The target is an HTH LytTR-type domain-containing protein from a Lachnospiraceae bacterium. Its binding site consists mostly of beta strands and adjoining loops, and the binder is a 64-residue miniprotein.

Target sequence: MTVERDREMKIEDEMKRALLAYKSRIPSAPVQIMVPEGRNIYFFKAADILYLQGDYDNVKLIMRRGKEKVIRGRLDRIAELFEKHGFLRIQVSYLVNGRYILGMDKKQVVLKGNVTFKISPKYQKKVFEELKVFQKEAKKE

Starting binder: MKNYTEKEAYEIGKDFLKEFGFKDFEIYEVKDDDELYVVRAKDKKNRLRIEIDEDGMIPMFKRE

Predicted structure:
Amino acid sequence: MTVERDREMKIEDEMKRALLAYKSRIPSAPVQIMVPEGRNIYFFKAADILYLQGDYDNVKLIMRRGKEKVIRGRLDRIAELFEKHGFLRIQVSYLVNGRYILGMDKKQVVLKGNVTFKISPKYQKKVFEELKVFQKEAKKE
Amino acid sequence: MKNYTEKEAYEIGKDFLKEFGFKDFEIYEVKDDDELYVVRAKDKKNRLRIEIDEDGMIPMFKRE
Repeated sequence: MTVERDREMKIEDEMKRALLAYKSRIPSAPVQIMVPEGRNIYFFKAADILYLQGDYDNVKLIMRRGKEKVIRGRLDRIAELFEKHGFLRIQVSYLVNGRYILGMDKKQVVLKGNVTFKISPKYQKKVFEELKVFQKEAKKE
Repeated sequence: MKNYTEKEAYEIGKDFLKEFGFKDFEIYEVKDDDELYVVRAKDKKNRLRIEIDEDGMIPMFKRE
């Protein structure tokens, strides 16, 4: 086993622990997320959503039990409403619900149902740093 | 499938509108729409639509 592989394994172990700390801080209580869309106001149950997928001026919510919902809007704007409720930005077009992350490393995340997403290079550092900040906050309490 | 009645849907819609800040409104329709009740209300400026699901939660509210 090379020195490079040892470093990679230690980084992966640190990411695993940070993910566990992150997930333990997501509230277990029911949460609804209020999303305005023109004259509509949606109230989504956070636990019902697996991930959000942006597609130009639409955002698709991939939900439990095979359900989907499309709302009009840019993911950049809509993501702000979800990120404070345990959702994690992993690509410009993908926001995943931390409740349903089964595992992750530096470059990818595995969601419930064994769906794998890459973490784009743009977000890899931010995701790691965000998890580490959350891990530090957990130790204070 | 729904665990509550049309009369209860009326009260859920009424309570939601009060909580959301509407004061002088009239509910003029409560419709059983398969998996939802739809409550429609109006005030001097607005026509309002409230969807209420099988559990009595409100997935959507709209100004028509």

At the start, the binder's fourth strand makes backbone hydrogen bonds with target Arg39, Ile41 and Phe43. Its first helix rests against target Met34, Ile41 and Phe43, while a loop reaches target Gln32 and Lys45. Every structure and binding effect described here is a computational prediction, not a measurement. Each candidate is made from, and compared with, the best design so far: the incumbent.

## Candidate 1: F20V

The replacement F20V is expected to reduce affinity. Phe20, in the binder's first helix, lies against target Met34 and Ile41, whereas the valine version has no reliable pose. Valine is probably too short to reach this hydrophobic patch, and Phe20 stays.

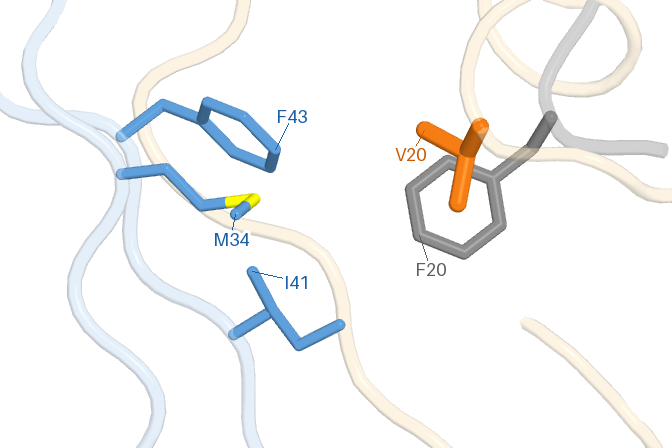
F20V beside target Met34, Ile41 and Phe43, with the old side chain gray, the new one orange and target residues blue. Throughout, dashed lines are the polar contacts of just the one model drawn; the text counts only contacts that most of the models share.

## Candidate 2: D53Q + K62E

D53Q + K62E underperforms in silico and is dropped. In the incumbent, loop residue Asp53 forms a salt bridge with target Lys45, and strand residue Lys62 touches target Asn40. The candidate cannot be placed with confidence. Either neutralizing the aspartate or reversing the lysine's charge could be responsible.

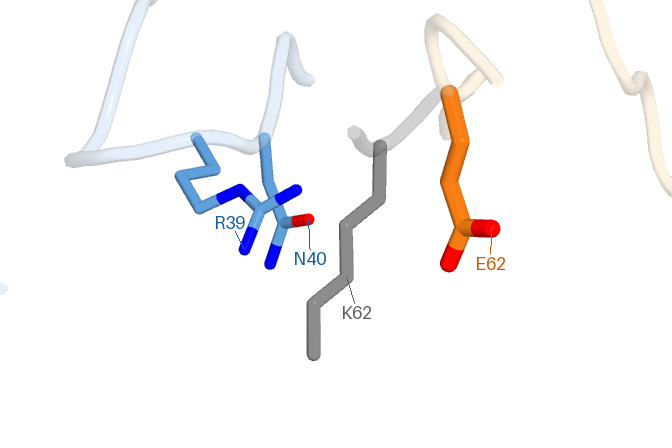
K62E with target Arg39 and Asn40.

## Candidate 3: D53T

The calculation disfavors D53T. The new pose is uncertain, but uncharged threonine cannot reproduce the salt bridge to target Lys45, which suggests that this charge pair matters. The binder keeps Asp53.

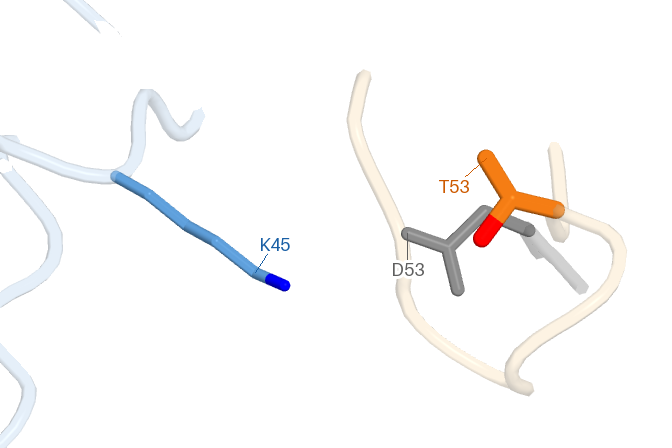
D53T with target Lys45.

## Candidate 4: M60E

M60E leaves predicted affinity about the same, so the incumbent stands. Met60, on the binder's fourth strand, leans against target Tyr42. Glutamate yields no dependable pose, though the tie hints that methionine contributes little here.

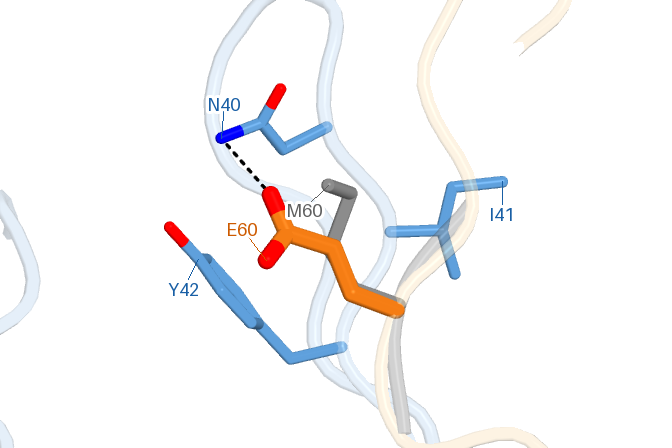
M60E alongside target Asn40, Ile41 and Tyr42.

## Candidate 5: I58Q

I58Q is expected to reduce affinity and is discarded. Binder loop residue Ile58 only grazes target Gln32 and Phe43, and the glutamine variant's placement is unresolved. Such light contacts do not explain the loss; perhaps a hydrophobic side chain helps shape the loop.

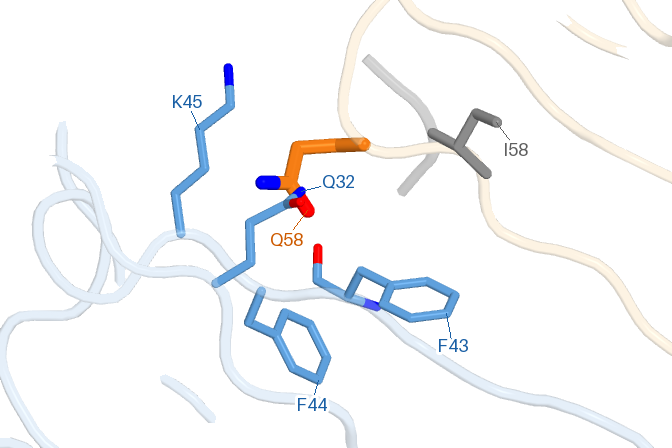
I58Q laid onto the earlier design's pose, with target Gln32, Phe43, Phe44 and Lys45.

## Candidate 6: M57D

The calculation is indifferent to M57D. Met57, in the binder's loop, contacts target Gln32 and Lys45. Aspartate keeps the Lys45 contact and adds a salt bridge to it, but loses Gln32. Gain and loss may cancel, and the replacement is not adopted.

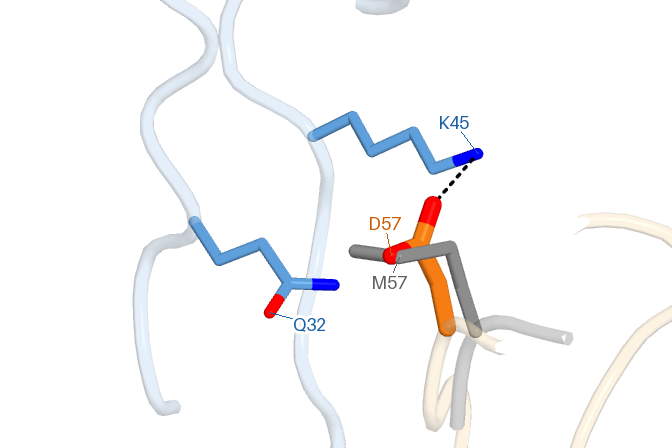
M57D with target Gln32 and Lys45.

## Candidate 7: P59M

P59M outperforms the incumbent in silico and takes its place. This position on the binder's fourth strand keeps its backbone hydrogen bond with target Phe43, and methionine adds contact with target Lys45. The benefit could come from that contact or from removing proline, whose ring generally suits strands poorly.

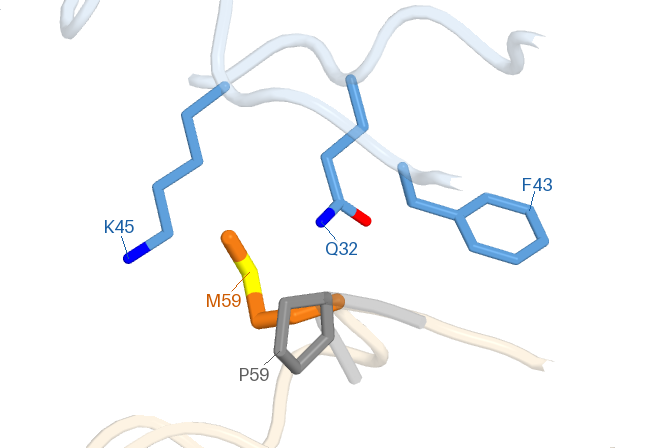
P59M near target Gln32, Phe43 and Lys45.

## Candidate 8: F20Y + D53Q

F20Y + D53Q is strongly disfavored by the calculation and goes no further. The incumbent's Phe20 touches target Ile41 and its Asp53 pairs with target Lys45; the candidate has no trustworthy pose. Losing the charge while bringing a hydroxyl to a hydrophobic patch may be doubly costly, but the effects cannot be separated.

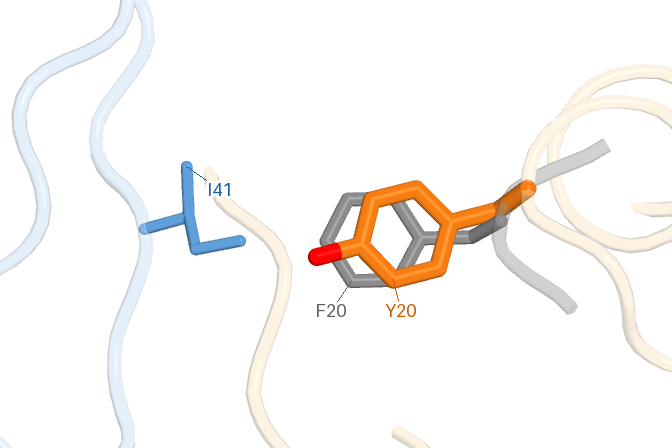
F20Y with target Ile41.

## Candidate 9: K62Y

K62Y underperforms in silico, so the binder's strand keeps Lys62. Both lysine and tyrosine sit against target Asn40, leaving the result unexplained by contacts. Lysine's charge or flexibility may suit this polar spot better than a rigid ring.

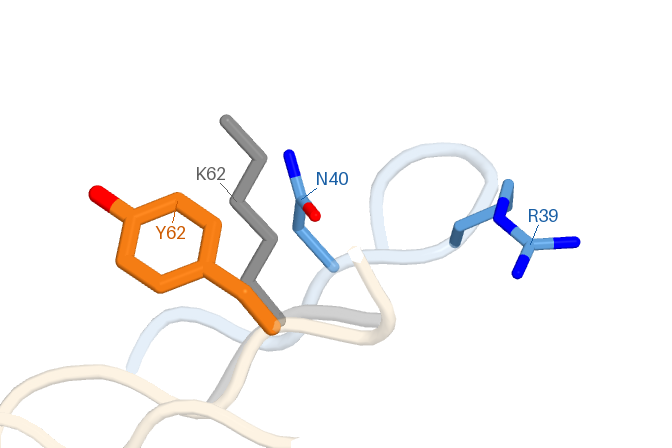
K62Y beside target Arg39 and Asn40.

## Candidate 10: N46D

N46D makes no appreciable difference to expected affinity and is not retained. Neither asparagine nor aspartate at this binder loop position touches the target consistently, which probably explains why the added charge is tolerated.

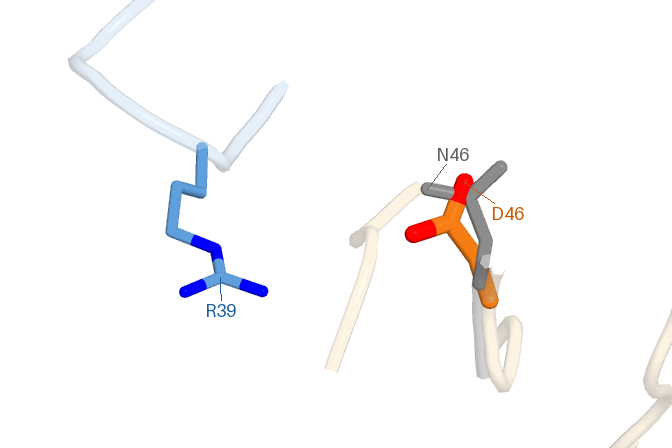
N46D with target Arg39.

## Candidate 11: F16L

With F16L, affinity is expected to fall. Phe16, in the binder's first helix, meets the ring of target Phe43, while leucine makes no lasting target contact. The larger aromatic side chain seems necessary to span the gap, and it stays.

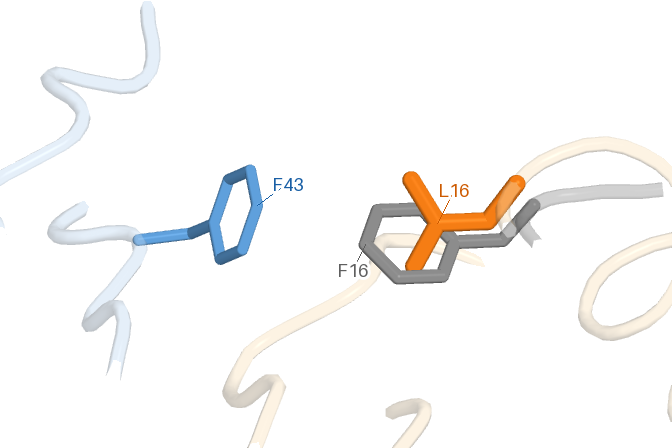
F16L with target Phe43.

## Candidate 12: M60A

The calculation favors M60A, which joins P59M in the incumbent. Alanine still touches target Tyr42, as methionine did, and binder Lys62 now reaches that ring too. Residues two apart on a strand point the same way, so trimming one plausibly makes room for the other.

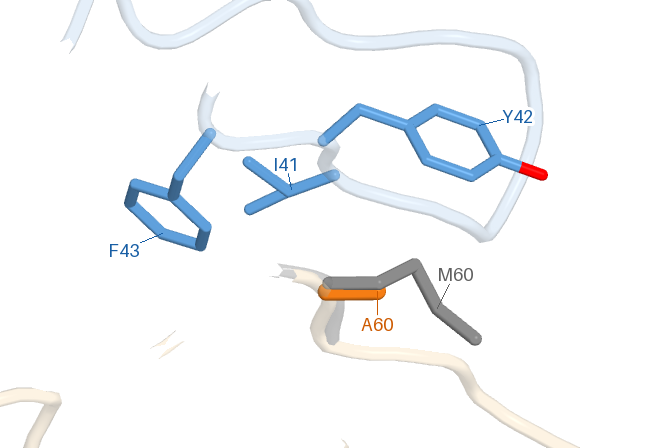
M60A alongside target Ile41, Tyr42 and Phe43.

## Candidate 13: F20M

F20M roughly ties in silico, and the binder retains Phe20. Methionine only brushes target Ile41, where phenylalanine sits snugly, and binder Arg63 loses its backbone hydrogen bond with target Arg39. These losses do not account for a tie. A long nonpolar chain may simply substitute better than the short valine did.

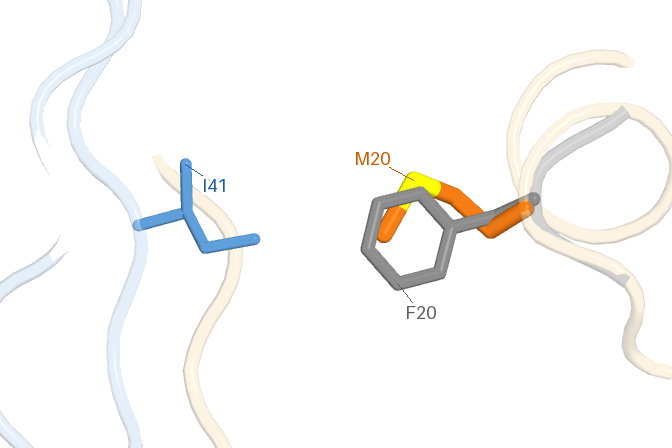
F20M with target Ile41.

## Candidate 14: M59I + F61L

M59I + F61L is expected to enhance affinity, and both replacements carry forward. Binder Ile59 keeps the backbone bond with target Phe43 but gives up methionine's contact with target Lys45, which gains a salt bridge to binder Asp55. Binder Leu61 preserves phenylalanine's backbone bond and packing with target Ile41. The new charge pair and isoleucine's preference for strands may both help, though neither replacement can be credited alone.

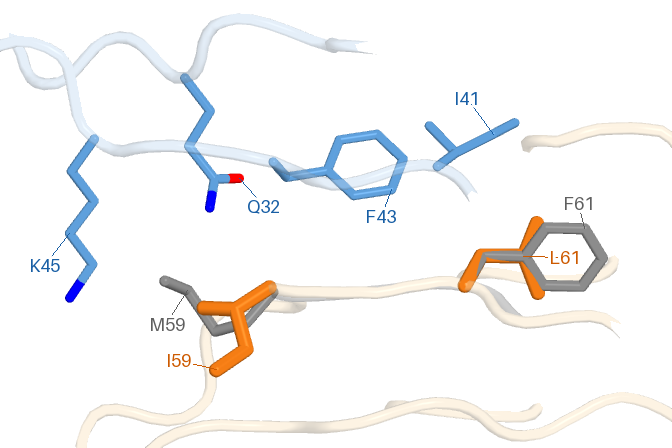
M59I + F61L with target Gln32, Ile41, Phe43 and Lys45.

## Candidate 15: M57Y

M57Y outperforms in silico and becomes the incumbent. Tyrosine maintains methionine's contacts with target Gln32 and Lys45 and extends the binder's loop to target Pro30. Aromatic rings often nestle well against proline, so the broader coverage is a likely reason.

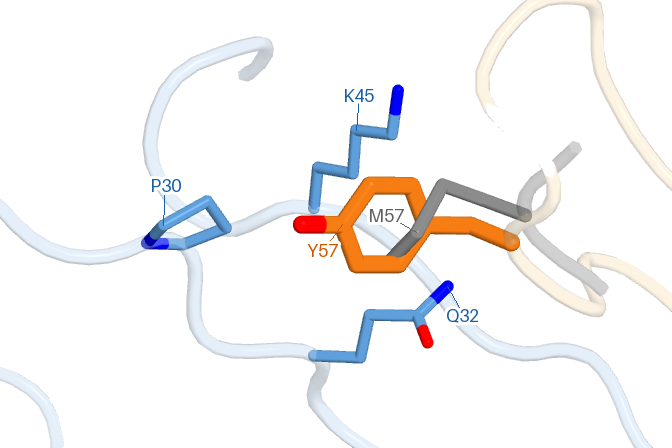
M57Y near target Pro30, Gln32 and Lys45.

## Candidate 16: D53T + Y57D

D53T + Y57D is expected to reduce affinity sharply, and neither replacement is kept. Binder Asp57 still touches target Lys45 and forms a salt bridge with it, but loses tyrosine's contacts with target Pro30 and Gln32. Binder Thr53 makes no stable target contact, and the salt bridges from binder positions 53 and 55 both vanish. Although binder Arg63 regains its backbone bond with target Arg39, the gains apparently cannot cover the loop's losses.

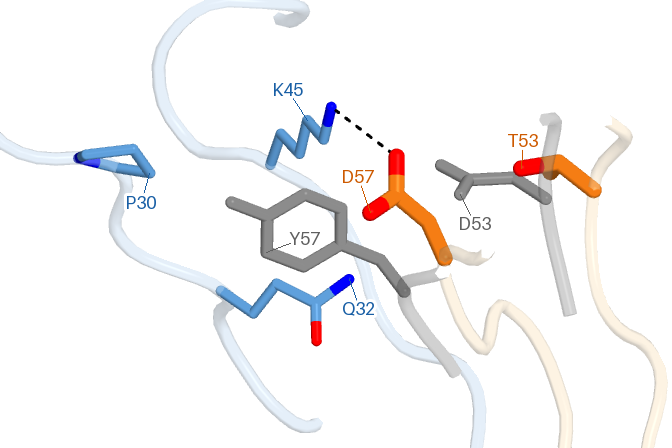
D53T + Y57D with target Pro30, Gln32 and Lys45.

## Candidate 17: K62P + R63E

The calculation heavily disfavors K62P + R63E, leaving the incumbent in place. Before the change, binder Lys62 contacts target Asn40 and Tyr42, while binder Arg63 lies against target Arg39 and makes a backbone hydrogen bond to Asn40. Afterward, no convincing pose emerges. Proline may distort the strand, and the pair also removes two positive charges while adding a negative one, so the cause remains ambiguous.

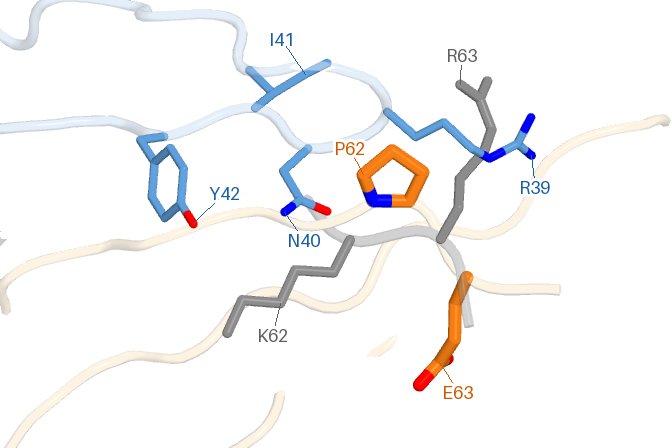
K62P + R63E alongside target Arg39, Asn40, Ile41 and Tyr42.

## What this target wants

The best design is candidate 15, which carries M57Y + P59I + M60A + F61L relative to the start. It far outperforms the starting binder in silico, and its interface is predicted with confidence.

Final binder: MKNYTEKEAYEIGKDFLKEFGFKDFEIYEVKDDDELYVVRAKDKKNRLRIEIDEDGYIIALKRE

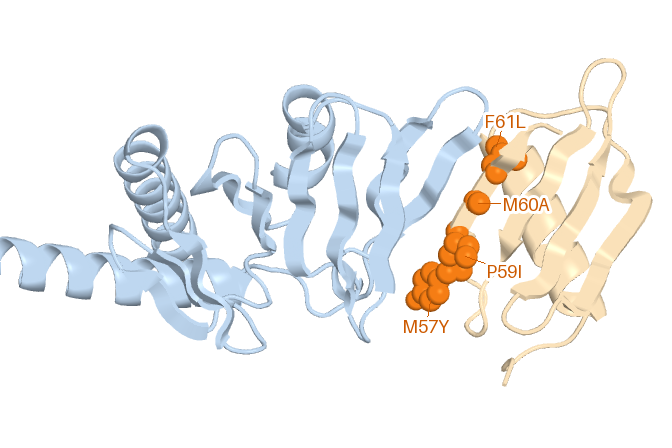
The final complex, with the target pale blue, the binder pale orange and side chains that differ from the start as orange spheres.

The predictions favor a binder strand that pairs its backbone with target Ile41 and Phe43. Along that strand, they favor Ile59 together with Leu61, a small Ala60 against target Tyr42, and a flexible Lys62 reaching target Asn40 and Tyr42. Binder Arg63 extends the interface to target Arg39.

In the binder's loop, the preferred arrangement has acidic Asp53 and Asp55 around target Lys45, aromatic Tyr57 covering target Pro30 and Gln32, and hydrophobic Ile58 against target Phe43. From the helix, Phe16 meets target Phe43, and a large nonpolar residue at position 20, phenylalanine or methionine, faces target Ile41.

The calculations argue against shrinking those helix residues to Leu16 or Val20, neutralizing binder Asp53, or placing glutamine at binder position 58 or tyrosine at 62. They also lean against proline in the pairing strand, although its effect at position 62 is not isolated.